# Designing a minibinder for the toxin HigB-2

How can one small protein suit a surface that is both oily and highly charged? This site on the bacterial toxin HigB-2 sets a helix bearing exposed hydrophobic side chains beside strands rich in lysine and arginine. A binder must displace water from both and compensate for the polar groups it covers.

Target sequence: MIFIETSVFTREIKDLLPDEEYRMLQTAMMFRPDAGDIIRGGGGLRKIRWTLPGRGKRGALRVIYYWDPPETIYMLLPYKKTDQDDLTPEQLKFLRNMVKEWLI

Starting binder: QLLPPDGAVGVVYYRKVRADEDDEPPDPDEELFEEAFPYPYDELDDYPLDFGPGAEAVVFGKARGRLRPVRSRDEEEVKRAAREFAAEVERQ

Every structure and binding effect here is computed rather than measured. Each round alters the current lead, the best design so far. Target residues are identified as such, and all others belong to the binder.

## The charged patch and its neighbors

E21, in a loop, lies against the target's K57 and forms a salt bridge with its R62. Could E21P weaken the interaction? Unlikely; predicted binding stays similar, and the starting design remains the current lead. Proline makes no lasting contact, but D23 now pairs with target R49 and R62, which may offset the loss.

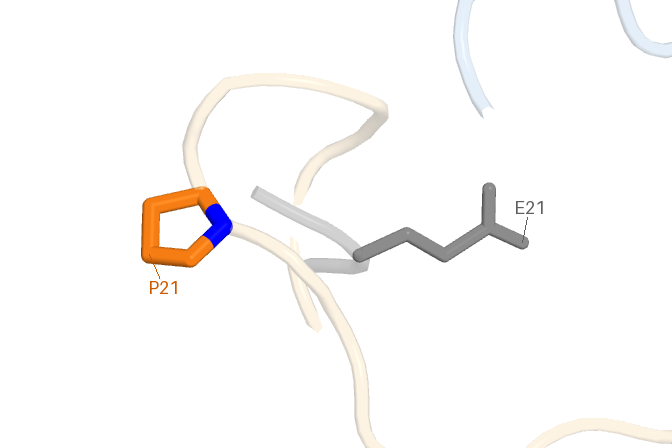
E21P, with the old binder laid onto the new pose, shows the old side chain in gray and the new in orange, while target residues, blue in close-ups, are too distant to appear. Throughout, dashed lines are the polar contacts of just the one model drawn; some don't hold up in repeat predictions, and the text doesn't count them.

F33, on strand 2, rests against target D37 and R49. Is F33E affinity-enhancing, affinity-reducing or neutral? It is predicted to enhance affinity, and it is carried forward. The glutamate forms salt bridges with target K47, R49 and R62, a basic cluster that probably suits a carboxylate better than an aromatic ring.

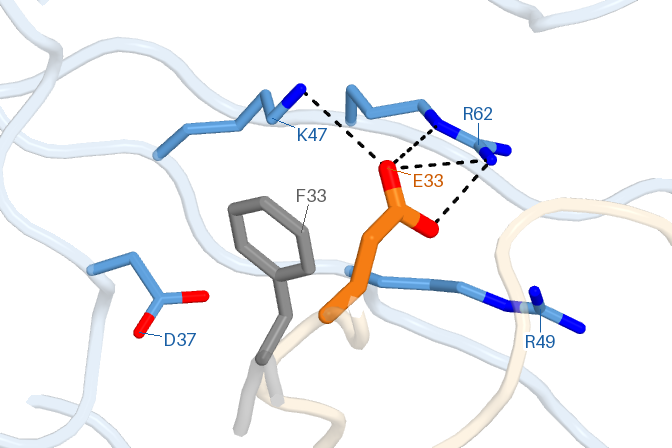
F33E is shown with target D37, K47, R49 and R62.

## The N-terminal loop and the paired strands

P4 sits in the N-terminal loop against target T27. Is it true that P4Q binds less tightly than the current lead? True, by a wide predicted margin. No reliable binding pose emerges, perhaps because proline both stiffens the loop and offers the target helix a compact nonpolar surface.

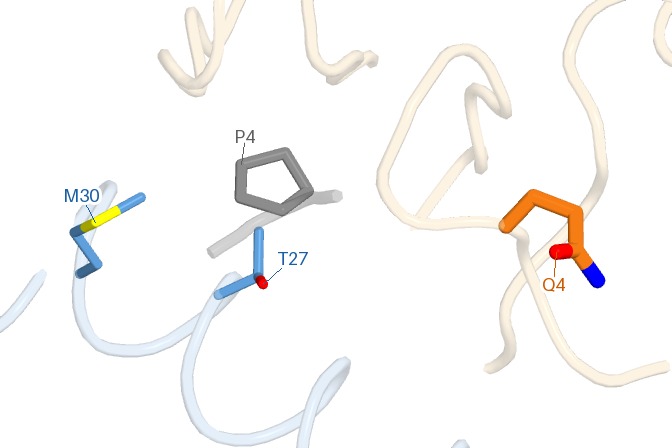
P4Q is laid onto the earlier pose beside target T27 and M30.

A36, on strand 2, makes backbone hydrogen bonds with target R49 and T51 and touches its W50. Could A36E weaken the interaction? Yes, the prediction is much weaker binding, with no dependable pose. Where the strands pair so closely, there is probably neither room nor water for a glutamate.

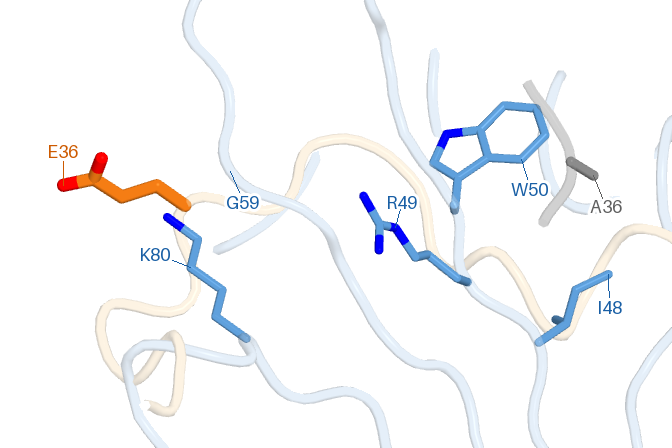
A36E is laid onto the earlier pose near target I48, R49 and W50.

L3 touches target R23 and Q26, L32 on strand 2 grazes target D37, and E33 engages the basic cluster. How should L3K/L32A/E33M be classified? As strongly affinity-reducing in the model, which finds no convincing pose. Removing the E33 charge plausibly contributes, but the three effects cannot be separated.

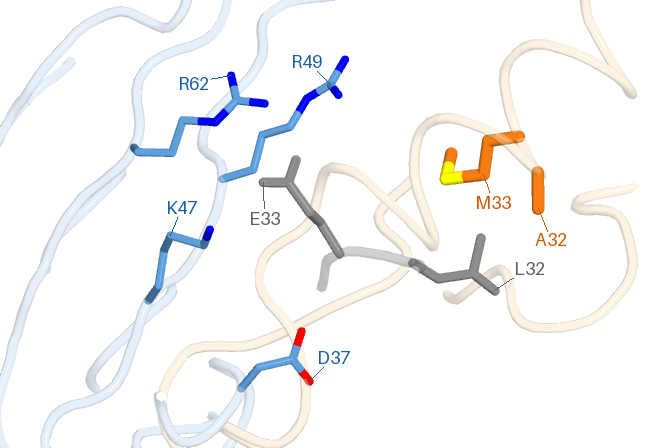
E33M and L32A are laid onto the earlier pose near target D37, K47, R49 and R62.

Y14, on strand 1, hydrogen-bonds to the backbone of target A28 and lies against target R32 and A35. A36 adjoins target W50, and V58 on strand 3 meets target F31. Does Y14D/A36I/V58W bind less tightly? Yes, far less by prediction, and its placement is uncertain. Losing a ring and crowding two other positions could each be costly.

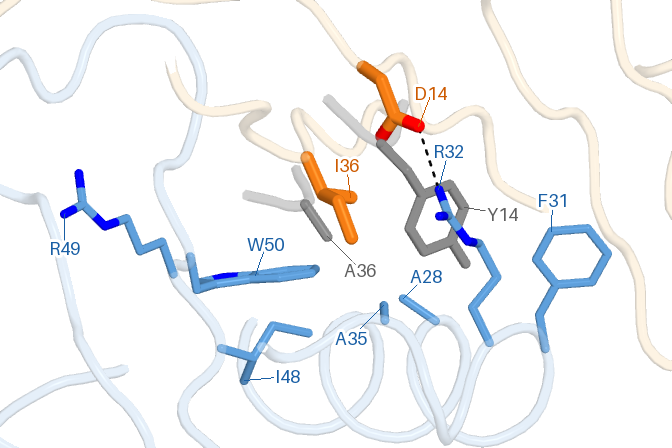
A36I and Y14D are shown with target A28, R32, A35 and W50.

L32 only brushes target D37. Could L32K weaken the interaction? Yes, it is expected to weaken it greatly, and no clear pose remains. The old contact does not explain this, although added positive charge may be unwelcome near a basic surface.

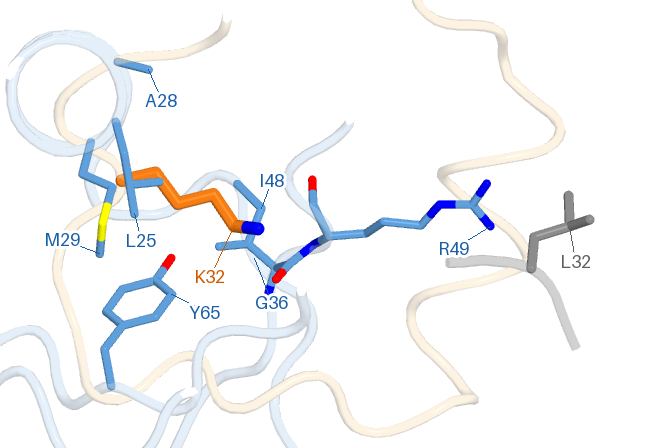
L32K is laid onto the earlier pose, with target residues including G36, I48 and R49.

Loop residue E31 pairs with target R40, E33 meets the basic cluster, and P38 on strand 2 touches target M24, W50 and L52. Does E31W/E33Q/P38K enhance affinity, reduce it or leave it alone? Computed affinity falls sharply. The binder shifts to a different pose, with W31 against target residues including I4 and W102, Q33 against its I2 and I4, and K38 against its F31. Lost salt bridges and a charge facing a hydrophobic patch may together disfavor the original arrangement.

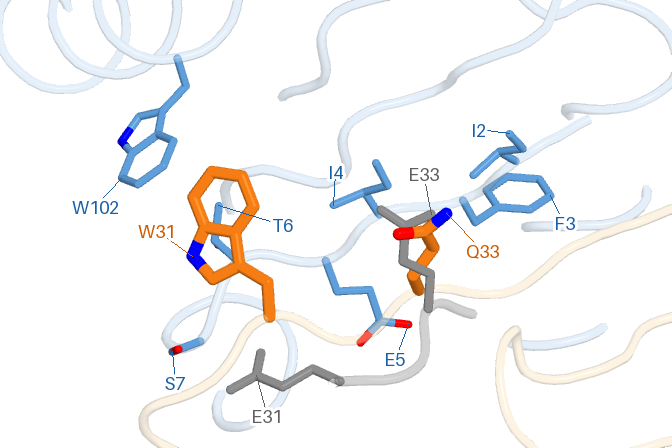
E31W and E33Q, with the old binder laid onto the new pose, appear near target I2, I4 and W102.

Loop residue A19 skims target R49, R62 and K81. E35, just before A36 in the paired strand, forms a salt bridge with target R49 and a hydrogen bond with its T51. Is A19S/E35Q/A36S a looser binder than the current lead? Much looser, the model says, with no settled pose. These modest substitutions remove a charge and put a hydroxyl in a tight space, either of which might matter.

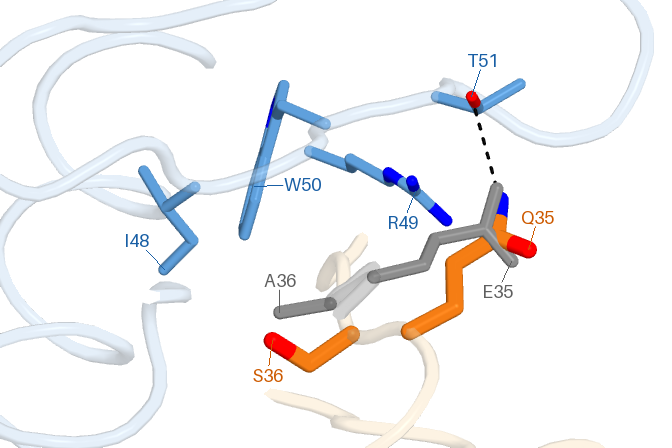
E35Q and A36S are shown with target I48, R49, W50 and T51.

P4 touches target T27, F37 on strand 2 touches target T51, and F60 on strand 3 covers target M24 and F31. Could P4T/F37I/F60L weaken the interaction? Yes, it should weaken it severely, as the model yields no credible complex. The earlier P4Q result makes the lost proline a suspect, without clearing the other changes.

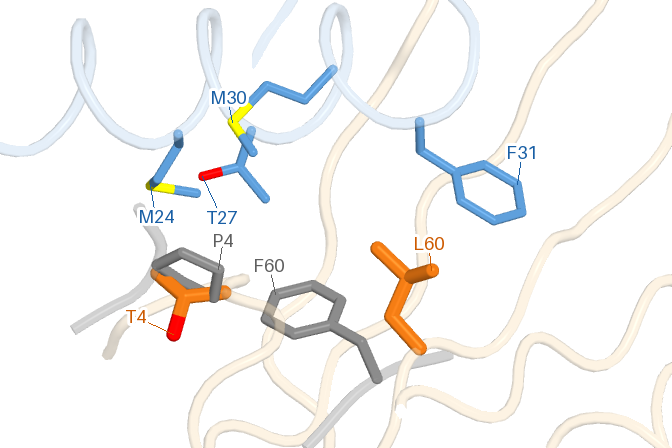
F60L and P4T are shown with target M24, T27, M30 and F31.

A36 sets its methyl group against target W50. Which way does A36Y move affinity, if at all? Steeply down, by prediction, leaving no trustworthy pose. Since a neutral ring fares as badly as glutamate, size is the likelier problem than charge alone.

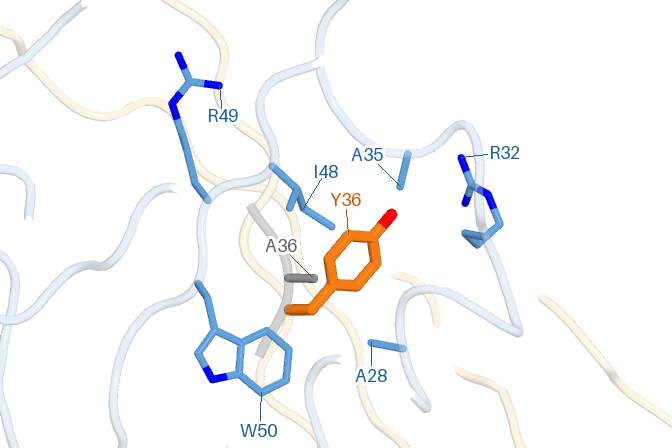
A36Y is shown with target residues including I48, R49 and W50.

## Where the binder's sheet meets the target's helix and loops

Y14 offers its hydroxyl to the backbone of target A28 and its ring to target R32 and A35. Is it true that Y14N binds less tightly? True; modelled binding is far weaker and the pose is unresolved. Asparagine can form hydrogen bonds, but probably lacks the necessary reach and packing surface.

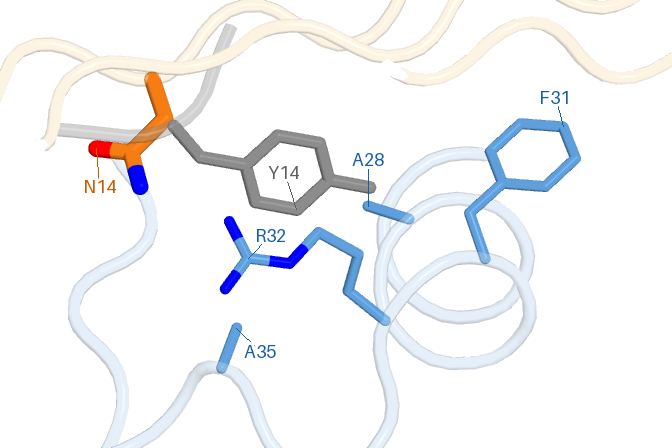
Y14N is laid onto the earlier pose beside target A28, F31, R32 and A35.

P38 lies on the patch formed by target M24, W50 and L52. Could P38W weaken the interaction? Unlikely; it is predicted to strengthen it, and this variant becomes the current lead. Tryptophan keeps contact with target M24 and W50 and adds a hydrogen bond to the target's E21. Its broad ring probably covers the hydrophobic patch more fully.

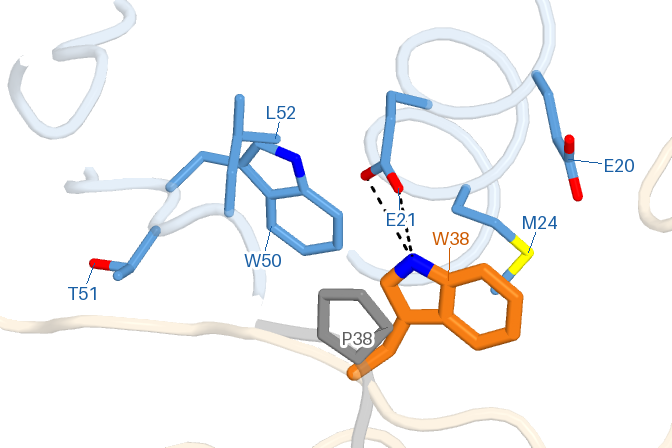
P38W is shown with target E21, M24, W50 and L52.

E34, on strand 2, fits against target A35, G36 and D37, with backbone hydrogen bonds to target D37 and R49, despite sharing that aspartate's charge. How should E34F be classified? As strongly affinity-reducing, by computation. Phenylalanine retains the contacts with target A35 and R49 but loses those with its G36 and D37, and packing by Y14 and F60 also suffers. Fitting this target loop apparently matters more than relieving the repulsion.

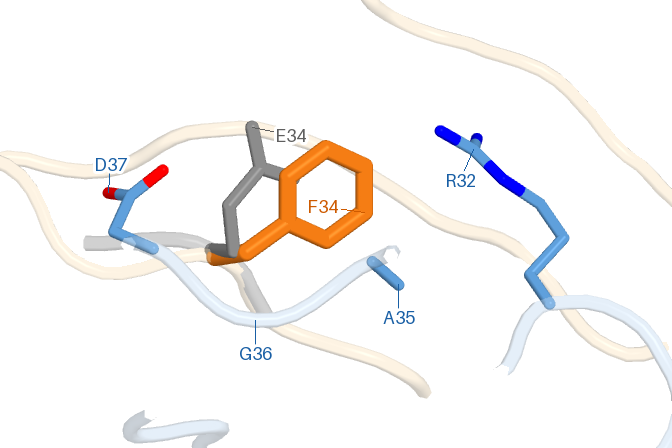
E34F is shown with target R32, A35, G36 and D37.

K16, on strand 1, pairs with target D37, while F37 and Y39 on strand 2 touch target T51 and P53, respectively. Does K16R/F37T/Y39I bind less tightly? No, it is predicted to bind more tightly, and all three changes are kept. R16 has no steady partner, T37 touches target T51 and L52, and I39 stays against target P53. W38 loses its bond to target E21 but gains a backbone hydrogen bond with target T51. Longer strand pairing may explain the gain, though no single change can be credited.

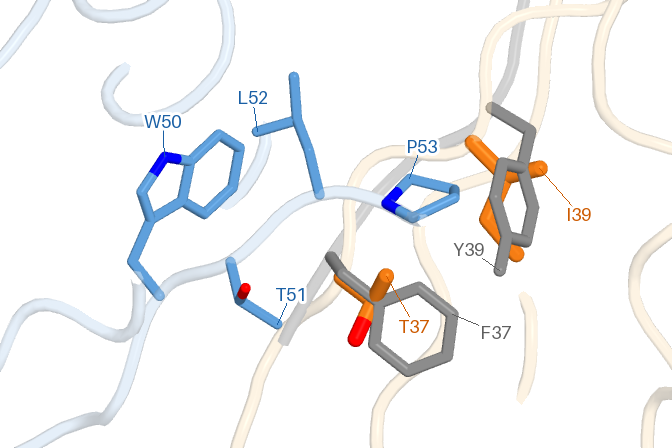
F37T and Y39I are shown with target W50, T51, L52 and P53.

## The rim and the central strand

L3 reaches from the N-terminal loop to target F3, R23 and Q26. Could L3S weaken the interaction? Yes, weaker binding is expected. Serine makes only a backbone hydrogen bond to target R23, which seems not to repay the lost nonpolar contact.

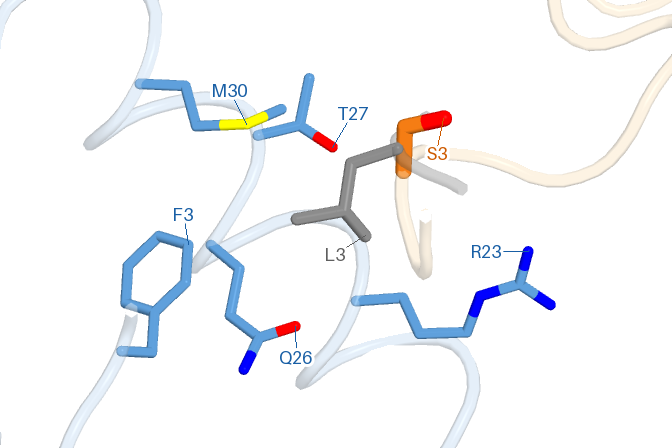
L3S is shown with target F3, R23 and Q26.

In the loops, P5 grazes target M24 and E24 pairs with target K81, while strand residue T37 meets target T51 and L52. Is P5Y/E24D/T37S enhancing, reducing or neutral? It greatly reduces predicted affinity. Y5 reaches target E20, M24 and T27, and S37 hydrogen-bonds to target T51, but D24 has no stable partner and L3 loses its packing. The tyrosine may gain its contacts by displacing the loop.

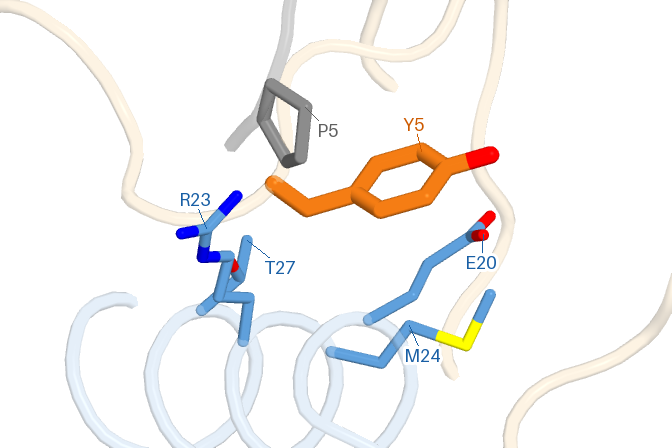
P5Y is shown with target E20, R23, M24 and T27.

E34, A36 and T37 run along the target strand from its R49 to its L52. Is it true that E34Y/A36V/T37V binds less tightly? True, far less in the model, with no assured pose. This fits the earlier penalties for bulk at positions 34 and 36, though each change's share is unknown.

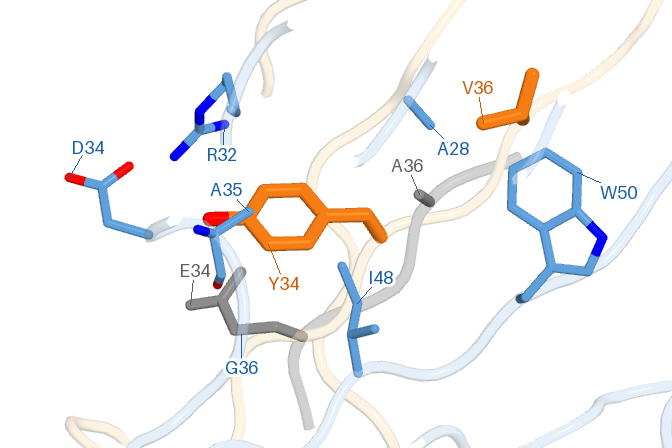
E34Y and A36V are laid onto the earlier pose near target A35, G36, I48 and W50.

E33 engages the basic cluster, E34 fits the target's A35 to D37 loop, and W38 covers the hydrophobic patch. Could E33D/E34Y/W38Q weaken the interaction? Yes, the predicted loss is large. Within the target's cluster, the shorter D33 reaches only R49. Y34 hydrogen-bonds to target R32 but leaves its G36 and D37, and Q38 touches only target M24. These losses probably add up.

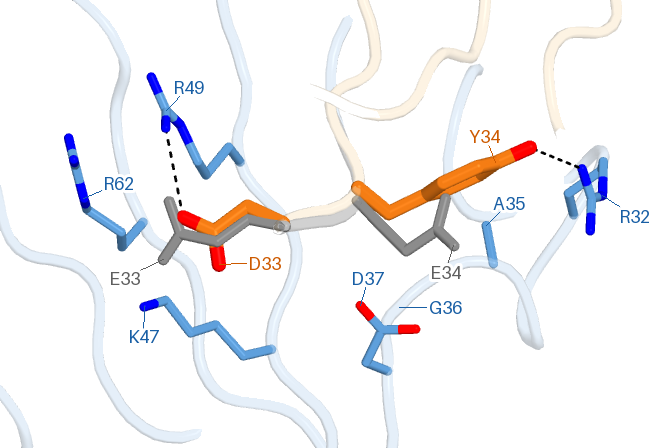
E34Y and E33D are shown with target R32, D37, K47, R49 and R62.

## The whole interface

Which design ranks highest? The one carrying K16R/F33E/F37T/P38W/Y39I, which is predicted to bind far better than the start, in a confidently modelled pose.

Its sequence: QLLPPDGAVGVVYYRRVRADEDDEPPDPDEELEEEATWIPYDELDDYPLDFGPGAEAVVFGKARGRLRPVRSRDEEEVKRAAREFAAEVERQ

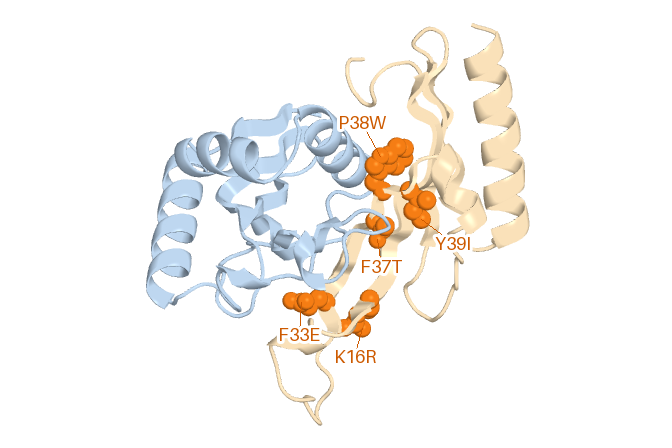
The final complex shows the target in pale blue and the binder in pale orange, with side chains that differ from the start as orange spheres.

What does this target want from a binder? The predictions favor a strand that pairs with the backbone of target R49 and T51 through positions 34, 36 and 38. Along it, they favor glutamate at 33 to span the basic cluster, glutamate over an aromatic ring at 34, tiny alanine at 36, and tryptophan at 38 against target M24, W50 and L52. E35, T37 and I39 fit this arrangement, but are tested only alongside other changes.

Against the target helix, the predictions favor leucine at 3, proline at 4 and tyrosine at 14, while V12, V58, F60, L67 and P69 give target F31 a nonpolar setting. They disfavor bulk at 36, lysine at 32, and polar replacements that give up the packing at 3, 4 or 14.